Student: The target is a DRBM domain-containing protein from Polyporales: MSLNDGTVALNNLLQQKNQLTLLSWEESRSGPHHAPLWTSICKINGQEIARGTGAAKYLARDMAAKAAHEYLTQAAAGQ

The starting nanobody is: QVQLQESGGGLVQPGGSLRLSCAASGREFDSDVDSWFRQAPGKEREFVAVAIWDLGIFFYADSVQGRFTVSRDDAKNTVYLQMNSLKPEDTAVYYCAIKKRLGGKWTLDYWGQGTQVTVSS

Backbone model:
Amino acid sequence: MSLNDGTVALNNLLQQKNQLTLLSWEESRSGPHHAPLWTSICKINGQEIARGTGAAKYLARDMAAKAAHEYLTQAAAGQ
Amino acid sequence: QVQLQESGGGLVQPGGSLRLSCAASGREFDSDVDSWFRQAPGKEREFVAVAIWDLGIFFYADSVQGRFTVSRDDAKNTVYLQMNSLKPEDTAVYYCAIKKRLGGKWTLDYWGQGTQVTVSS
């Protein structure tokens, strides 16, 4: 599995629909220097739709991106 | 709790236009997702369009991209599907739907009864 599977999926979805410019990120680091906790917040049009955490920034971002992708695709689901 | 009614369907020639309306009680544009689906005889229901209004996100099926547009009228609590450059393949019953989010989950789907669109010479 790619370390960026969620990020790639989210970017591809928004790029295919010409809406990638709505995507932005707010990222922060907390905790002690030797054991940092990264938080990444995925925003669409300035609004948080998902967030993730991890020991490294790319892990937090991928978690948030996976959740954001699921949020958008499930919003469009016809069930 | 939410009641939807589509209107504006009919018979139109190829290349023509129609505007479908979806009037609703209980729609909240700031939190609801509005979508359109269609079903042709003998086929499964398929996605047409979705609007996530507060995010400014709009998705369209590839087959209608560039020809169909979703819009809204807040005063009338109504969503529209503008259908341009219609093709015989667009013939179907069109349904509007509202999806509501509760506690971070998509929980409720509400569907209209459908309006027939027929594109034929």
């Amino acid at each position: 599995m790619s370390l960026n599977d969620g990020t790639v999926a989210l970017n591809n979805l928004l790029q295919q629909k010409n809406q990638l410019t709505l995507l932005s990120w707010e990222e922060s680091r907390s905790g002690p220097h030797h054991a940092p906790l990264w938080t990444s917040i995925c925003k669409i049009n300035g609004q948080e739709i998902a967030r993730g955490t991890g020991a490294a920034k790319y892990l937090a971002r991928d978690m948030a991106a996976k959740a954001a992708h699921e949020y958008l695709t499930q919003a469009a689901a016809g069930q | 709790q939410v009641q939807l009614q589509e209107s504006g369907g009919g018979l139109v020639q190829p290349g023509g236009s129609l505007r479908l309306s979806c009037a609703a009680s209980g729609r909240e544009f700031d939190s609801d997702v509005d979508s359109w689906f269609r079903q042709a005889p003998g086929k499964e229901r398929e996605f047409v369009a979705v609007a996530i209004w507060d995010l400014g996100i709009f998705f369209y099926a590839d087959s209608v991209q560039g020809r169909f547009t979703v819009s809204r009228d807040d005063a009338k609590n109504t969503v529209y599907l503008q259908m341009n450059s219609l093709k015989p393949e667009d013939t179907a019953v069109y349904y509007c739907a509202i999806k509501k989010r509760l506690g971070g989950k998509w929980t409720l789907d509400y569907w209209g009864q459908g309006t027939q669109v027929t594109v034929s010479s």

Where do they meet?

Tutor: The site spans the target's helical L13 to L22 and Y71 to A76, its I44 to I49 stretch, and its tail. Numbering runs sequentially along each chain, without an antibody scheme. Every structure and outcome here is computed, not measured. Mutations are always in the binder, made on the best design so far, the template.

Student: Take G to V at position 56, I to P at 57 and R to K at 101. G56 grazes the target, I57 contacts target Q19, L22 and I44, and R101 meets target Y71. Tighter or looser?

Tutor: Much looser, as predicted, with no reliable placement. Valine and proline may distort CDR2.

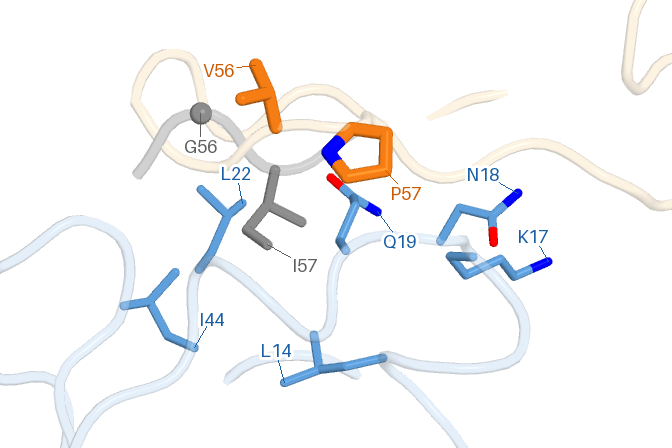
I to P at 57 and G to V at 56, overlaid near target Q19, L22 and I44, with old side chains gray, new orange and target blue. Each close-up shows one of several predicted models, with close polar atoms joined by dashes; some don't hold up in repeat predictions, and the text doesn't count them.

Student: Evaluate D to E at position 54, F to R at 59 and R to L at 101. These touch target Q47, L13 with K17, and Y71, respectively.

Tutor: It probably underperforms the template badly. No convincing complex forms, perhaps because aromatic packing is lost.

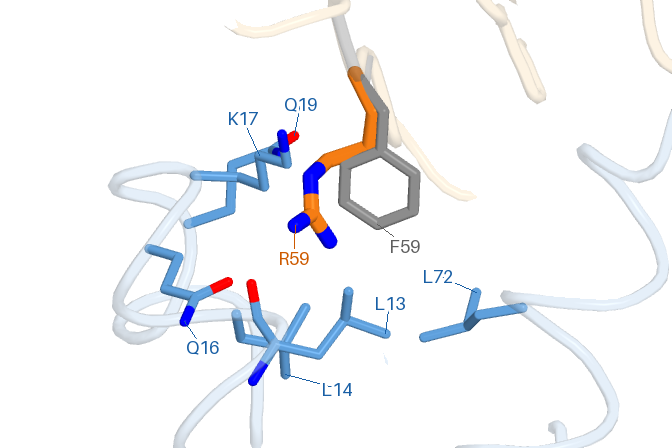
F to R at 59, overlaid near target L13 and K17.

Student: Do D to N at position 54, I to L at 57 and T to S at 107 strengthen, weaken or preserve binding? D54 has a backbone hydrogen bond with target Q47, I57 lies against target I44, and T107 lacks steady contact.

Tutor: They strengthen it, by this estimate, and this becomes the template. N54 keeps the bond, while L57 adds target L14 and L72. Leucine may fit this hydrophobic patch better, though no mutation is isolated.

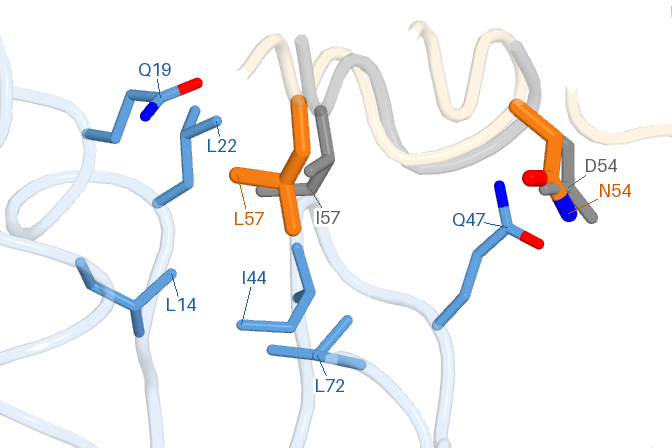
I to L at 57 and D to N at 54, with target L14, Q47 and L72.

Student: Rate L to H at position 57, in that patch, with K to Y at 99, against target A75: helps, hurts or neutral?

Tutor: Hurts greatly in the prediction, leaving the pose uncertain. Histidine may be too polar there.

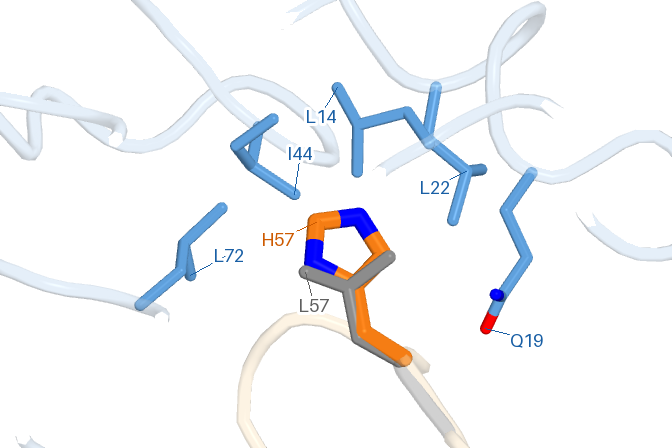
L to H at 57, overlaid near target L14, I44 and L72.

Student: Consider S to R at position 31, R to Y at 101 and L to T at 102. Only R101 has a steady partner, target Y71. Tighter or looser?

Tutor: Predicted looser. Y101 keeps that partner and binder K99 gains a hydrogen bond to target Q74, so the contacts don't explain it.

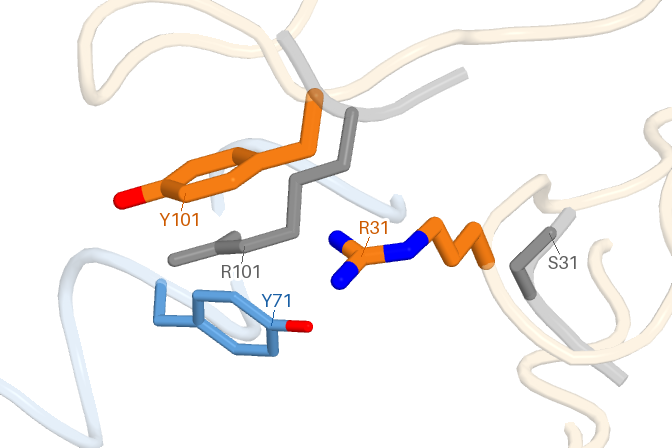
R to Y at 101 and S to R at 31, with target Y71.

Student: Evaluate S to L at position 35 and W to N at 106. S35 brushes target A75; W106 covers target Y71, Q74 and A75, hydrogen-bonding to Y71's backbone.

Tutor: It probably falls far below the template, with no dependable pose. Asparagine likely cannot replace the broad indole surface.

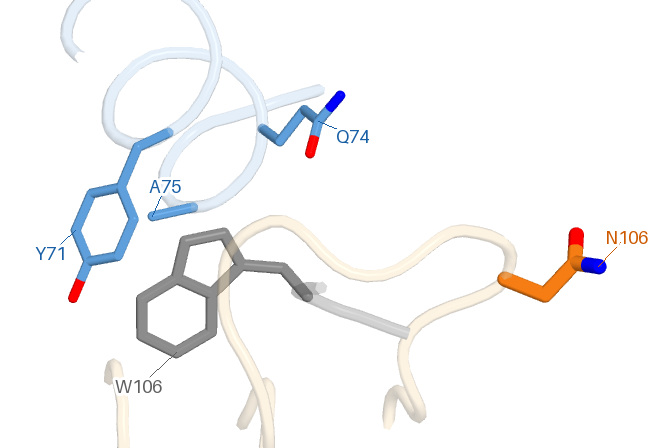
W to N at 106, overlaid near target Y71, Q74 and A75.

Student: What is your estimate for G to L at position 56 and K to F at 99? G56 skims target Q19, L22 and N45; K99 rests on target A75.

Tutor: Predicted binding weakens. L56 reaches target L22 and N45, while F99 shifts to target G78. The added contact may not repay the loss of glycine's flexibility.

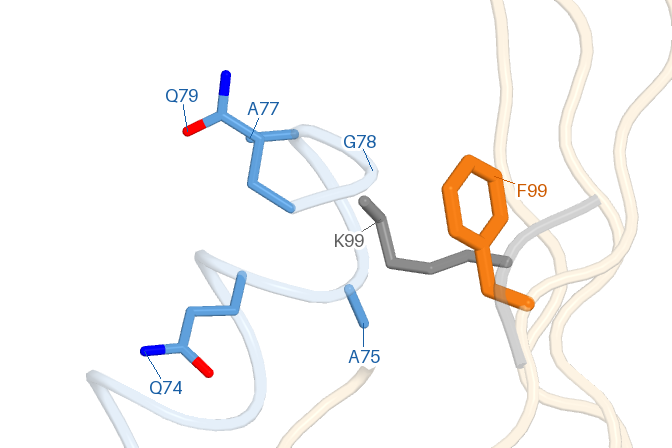
K to F at 99, with target A75 and G78.

Student: Rate I to R at position 52, which grazes target L72 and A75, with N to D at 54, bonded to target Q47.

Tutor: Hurts severely, as modelled, with no settled pose. The starting design accommodates D54, so I suspect arginine's charge beside nonpolar residues.

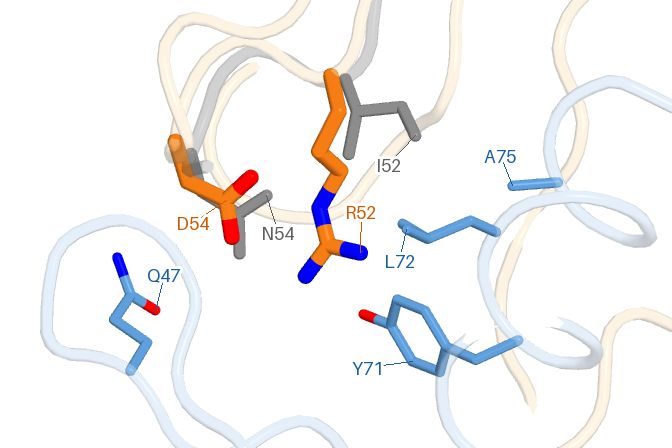
I to R at 52 and N to D at 54, overlaid near target Q47, L72 and A75.

Student: Take S to I at position 35, G to P at 56 and W to G at 106. The first two hardly touch; W106 lies along the target's Y71 helix. Tighter or looser?

Tutor: Far looser, by prediction, and not reliably docked. Losing tryptophan or kinking CDR2 could each be responsible.

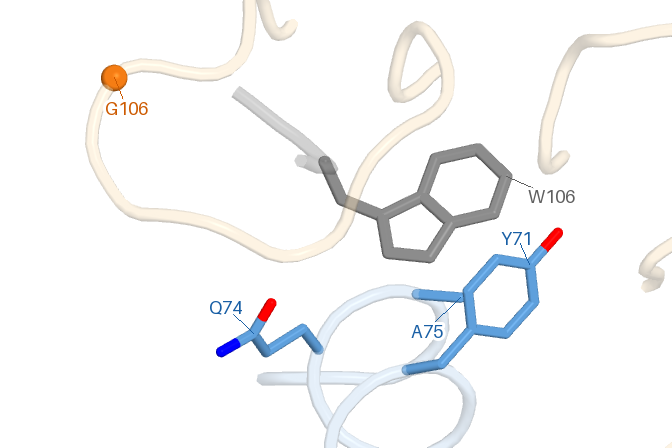
W to G at 106, overlaid near target Y71, Q74 and A75.

Student: Evaluate S to R at position 31, I to L at 52 and R to Y at 101. S31 lacks a partner, I52 skims target L72 and A75, and R101 meets target Y71.

Tutor: It probably matches the template, which stays. L52 settles against target A75 and Y101 retains target Y71, suggesting similar packing.

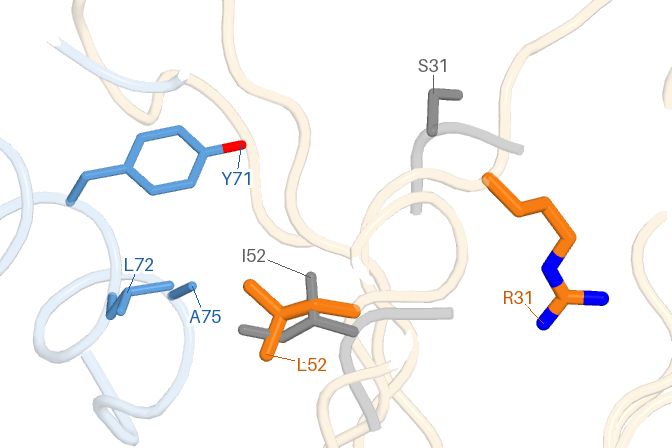
I to L at 52 and S to R at 31, with target Y71, L72 and A75.

Student: What is your estimate for V to L at position 50, L to E at 55 and W to F at 106? They contact target A76, the I44, Q47 and I49 cluster, and the Y71 helix, respectively.

Tutor: Expected binding weakens sharply, with no trustworthy pose. Glutamate probably suits those isoleucines poorly, and phenylalanine cannot donate tryptophan's hydrogen bond.

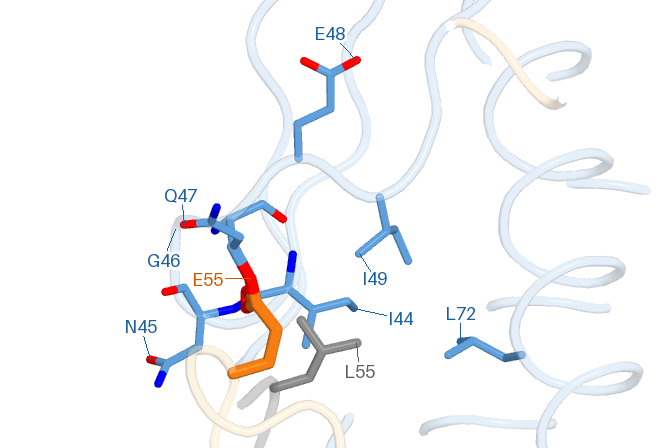
L to E at 55, overlaid near target I44, Q47 and I49.

Student: Rate D to H at position 34, I to L at 52 and R to Y at 101. D34 has no steady contact; the others adjoin the target's Y71 helix.

Tutor: Helps greatly, by prediction, giving a new template. Binder F47 gains target A76, and binder N54 and G56 gain backbone bonds with target N45 and Q19, while some other contacts go. The other two mutations are neutral alongside R31, which points to H34. Lacking steady contact itself, it may act indirectly.

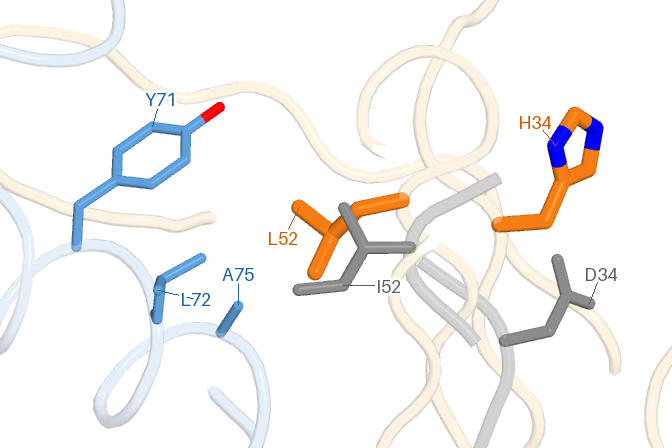
I to L at 52 and D to H at 34, with target Y71, L72 and A75.

Student: Consider S to R at position 31, D to I at 32 and K to R at 105, none steadily touching the target. Tighter or looser?

Tutor: Predicted much looser. They still lack partners. Binder F58 loses its backbone bond with target K17, but other bonds appear, so the cause is unclear.

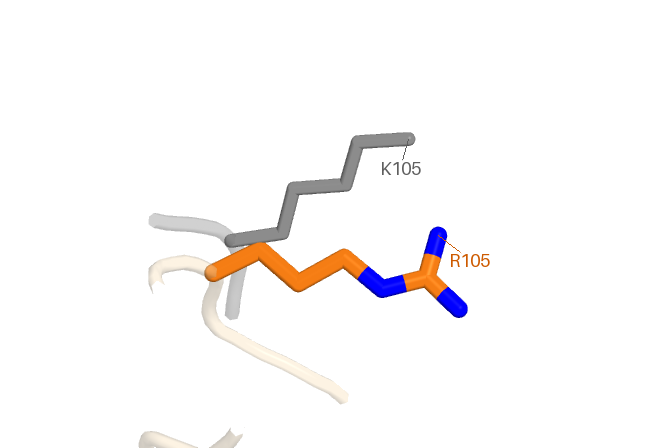
K to R at 105, with no target residue close enough to draw.

Student: Evaluate L to F at position 52 and L to V at 108. L52 only brushes target Y71, L72 and A75; L108 contacts target Q79.

Tutor: It probably outperforms the template, and replaces it. F52 presses against all three helix residues while V108 loses its contact, suggesting that the ring fills spare room.

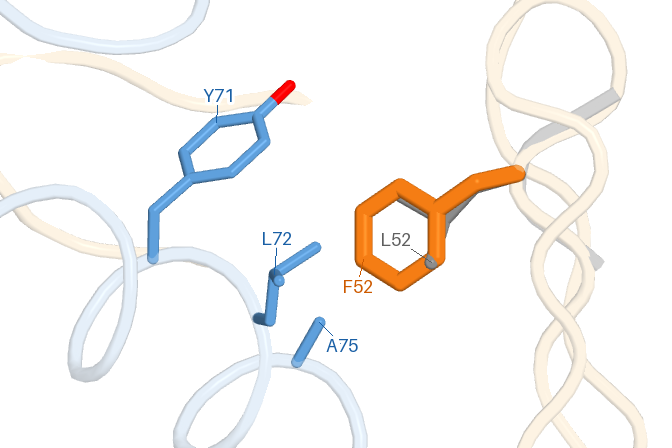
L to F at 52, with target Y71, L72 and A75.

Student: What is your estimate for E to A at position 28, F to S at 29 and F to Y at 52? Only F52 steadily touches the target, at that helix.

Tutor: Binding weakens greatly, by this estimate. Y52 hydrogen-bonds to the backbone of target Y71 and L72, but binder V50 loses target A75 and A76. The hydroxyl may shift the fit, or losing F29 may unsettle CDR1.

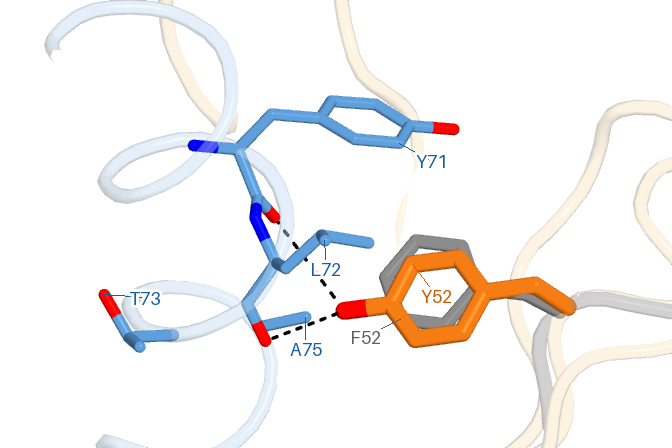
F to Y at 52, with target Y71, L72 and A75.

Student: Rate V to W at position 50, G to I at 56 and K to M at 99. V50 contacts target A75 and A76; G56 and K99 hydrogen-bond with target Q19 and A75, respectively.

Tutor: Hurts, as modelled. I56 keeps its bond and adds target N45, but W50 loses target A76 and M99 has no steady partner. Those losses may outweigh the gain.

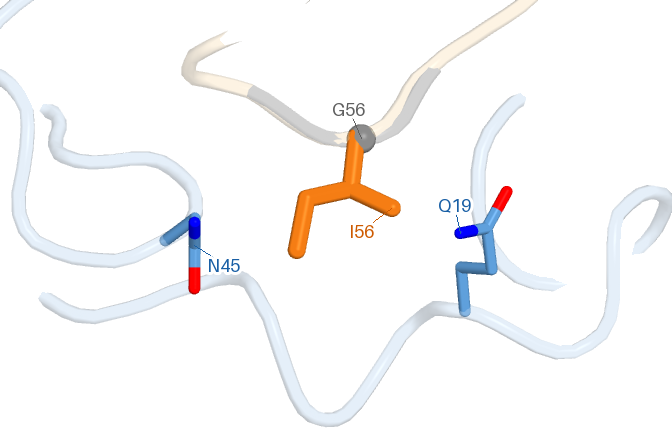
G to I at 56, with target Q19 and N45.

Student: Is a mutant with F to V at position 52 and K to L at 99 tighter or looser? F52 covers target Y71, L72 and A75; K99 bonds to that alanine's backbone.

Tutor: Far looser in the prediction, without a credible pose. Valine probably leaves a gap, and leucine's side chain cannot hydrogen-bond.

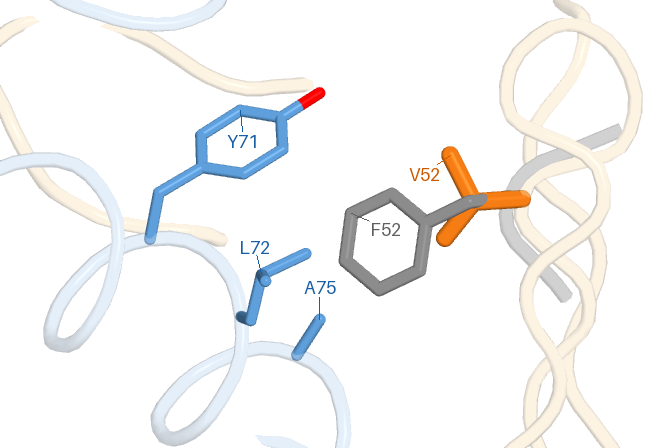
F to V at 52, with target Y71, L72 and A75.

Student: Evaluate V to F at position 50 and F to N at 52, both against the target helix around A75.

Tutor: This mutant probably underperforms by a wide margin. F50 keeps only target A75, N52 hydrogen-bonds to target Y71, and several other CDR2 contacts vanish. A polar bond seems a poor substitute for ring packing.

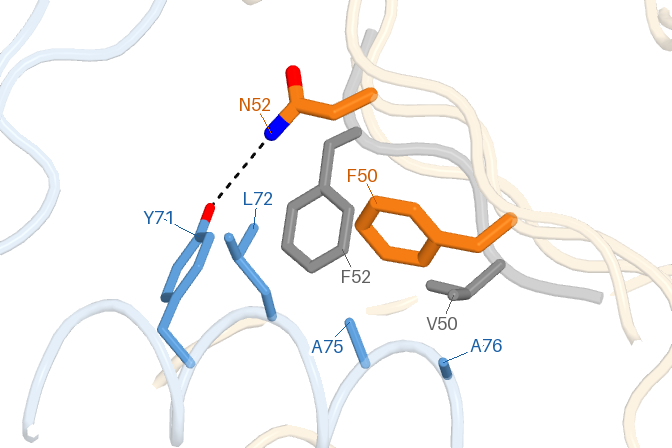
F to N at 52 and V to F at 50, with target Y71, A75 and A76.

Student: What is your estimate for G to A at position 56, L to E at 57 and G to L at 104? G56 bonds with target Q19, L57 nestles among target L14, Q19, I44 and L72, and G104 grazes target Q74.

Tutor: Predicted binding weakens drastically, with no clear placement. Burying a charge at 57 is a likely cost.

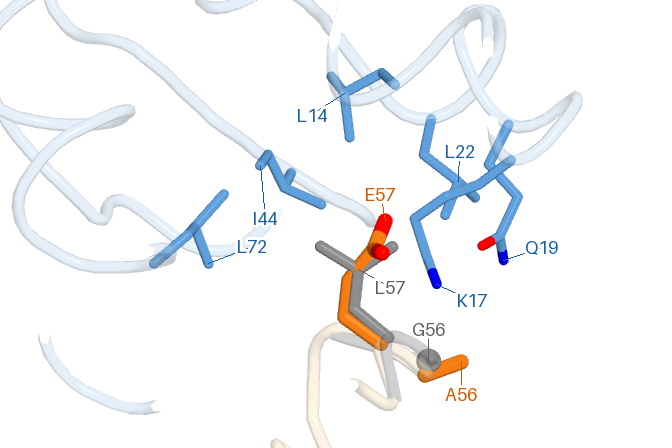
L to E at 57 and G to A at 56, overlaid near target L14, Q19, I44 and L72.

Student: Which design comes out best overall?

Tutor: The template carrying H34, F52, N54, L57, Y101, S107 and V108, predicted to be far better than the start, with a confident interface: QVQLQESGGGLVQPGGSLRLSCAASGREFDSDVHSWFRQAPGKEREFVAVAFWNLGLFFYADSVQGRFTVSRDDAKNTVYLQMNSLKPEDTAVYYCAIKKYLGGKWSVDYWGQGTQVTVSS

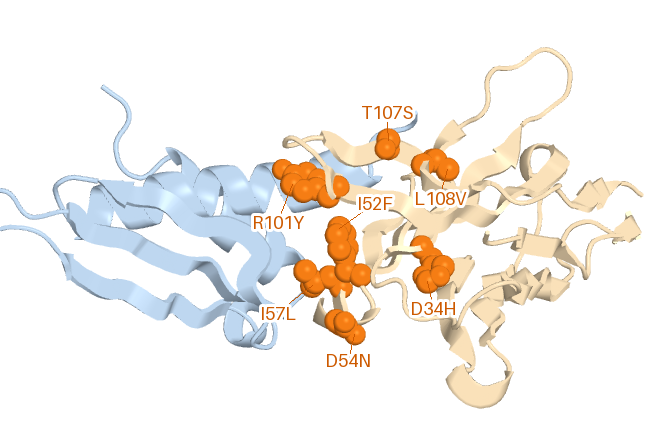
The final complex, target pale blue and binder pale orange, with changed side chains as orange spheres.

Student: What does this target want from a binder?

Tutor: The predictions favor a hydrophobic CDR2: F52 against target Y71, L72 and A75, L55 against target I44 and I49, L57 among target L14, I44 and L72, and F59 by target L13 and K17. Around these, they favor the binder's compact V50, flexible G56 and possibly indirect H34, with K99 and W106 hydrogen-bonding to the target backbone.

They disfavor charged or polar side chains at binder positions 52, 55, 57 and 59, proline in CDR2, extra bulk at 50, and replacing W106. Because the mutations come in groups, each single-position preference remains an inference.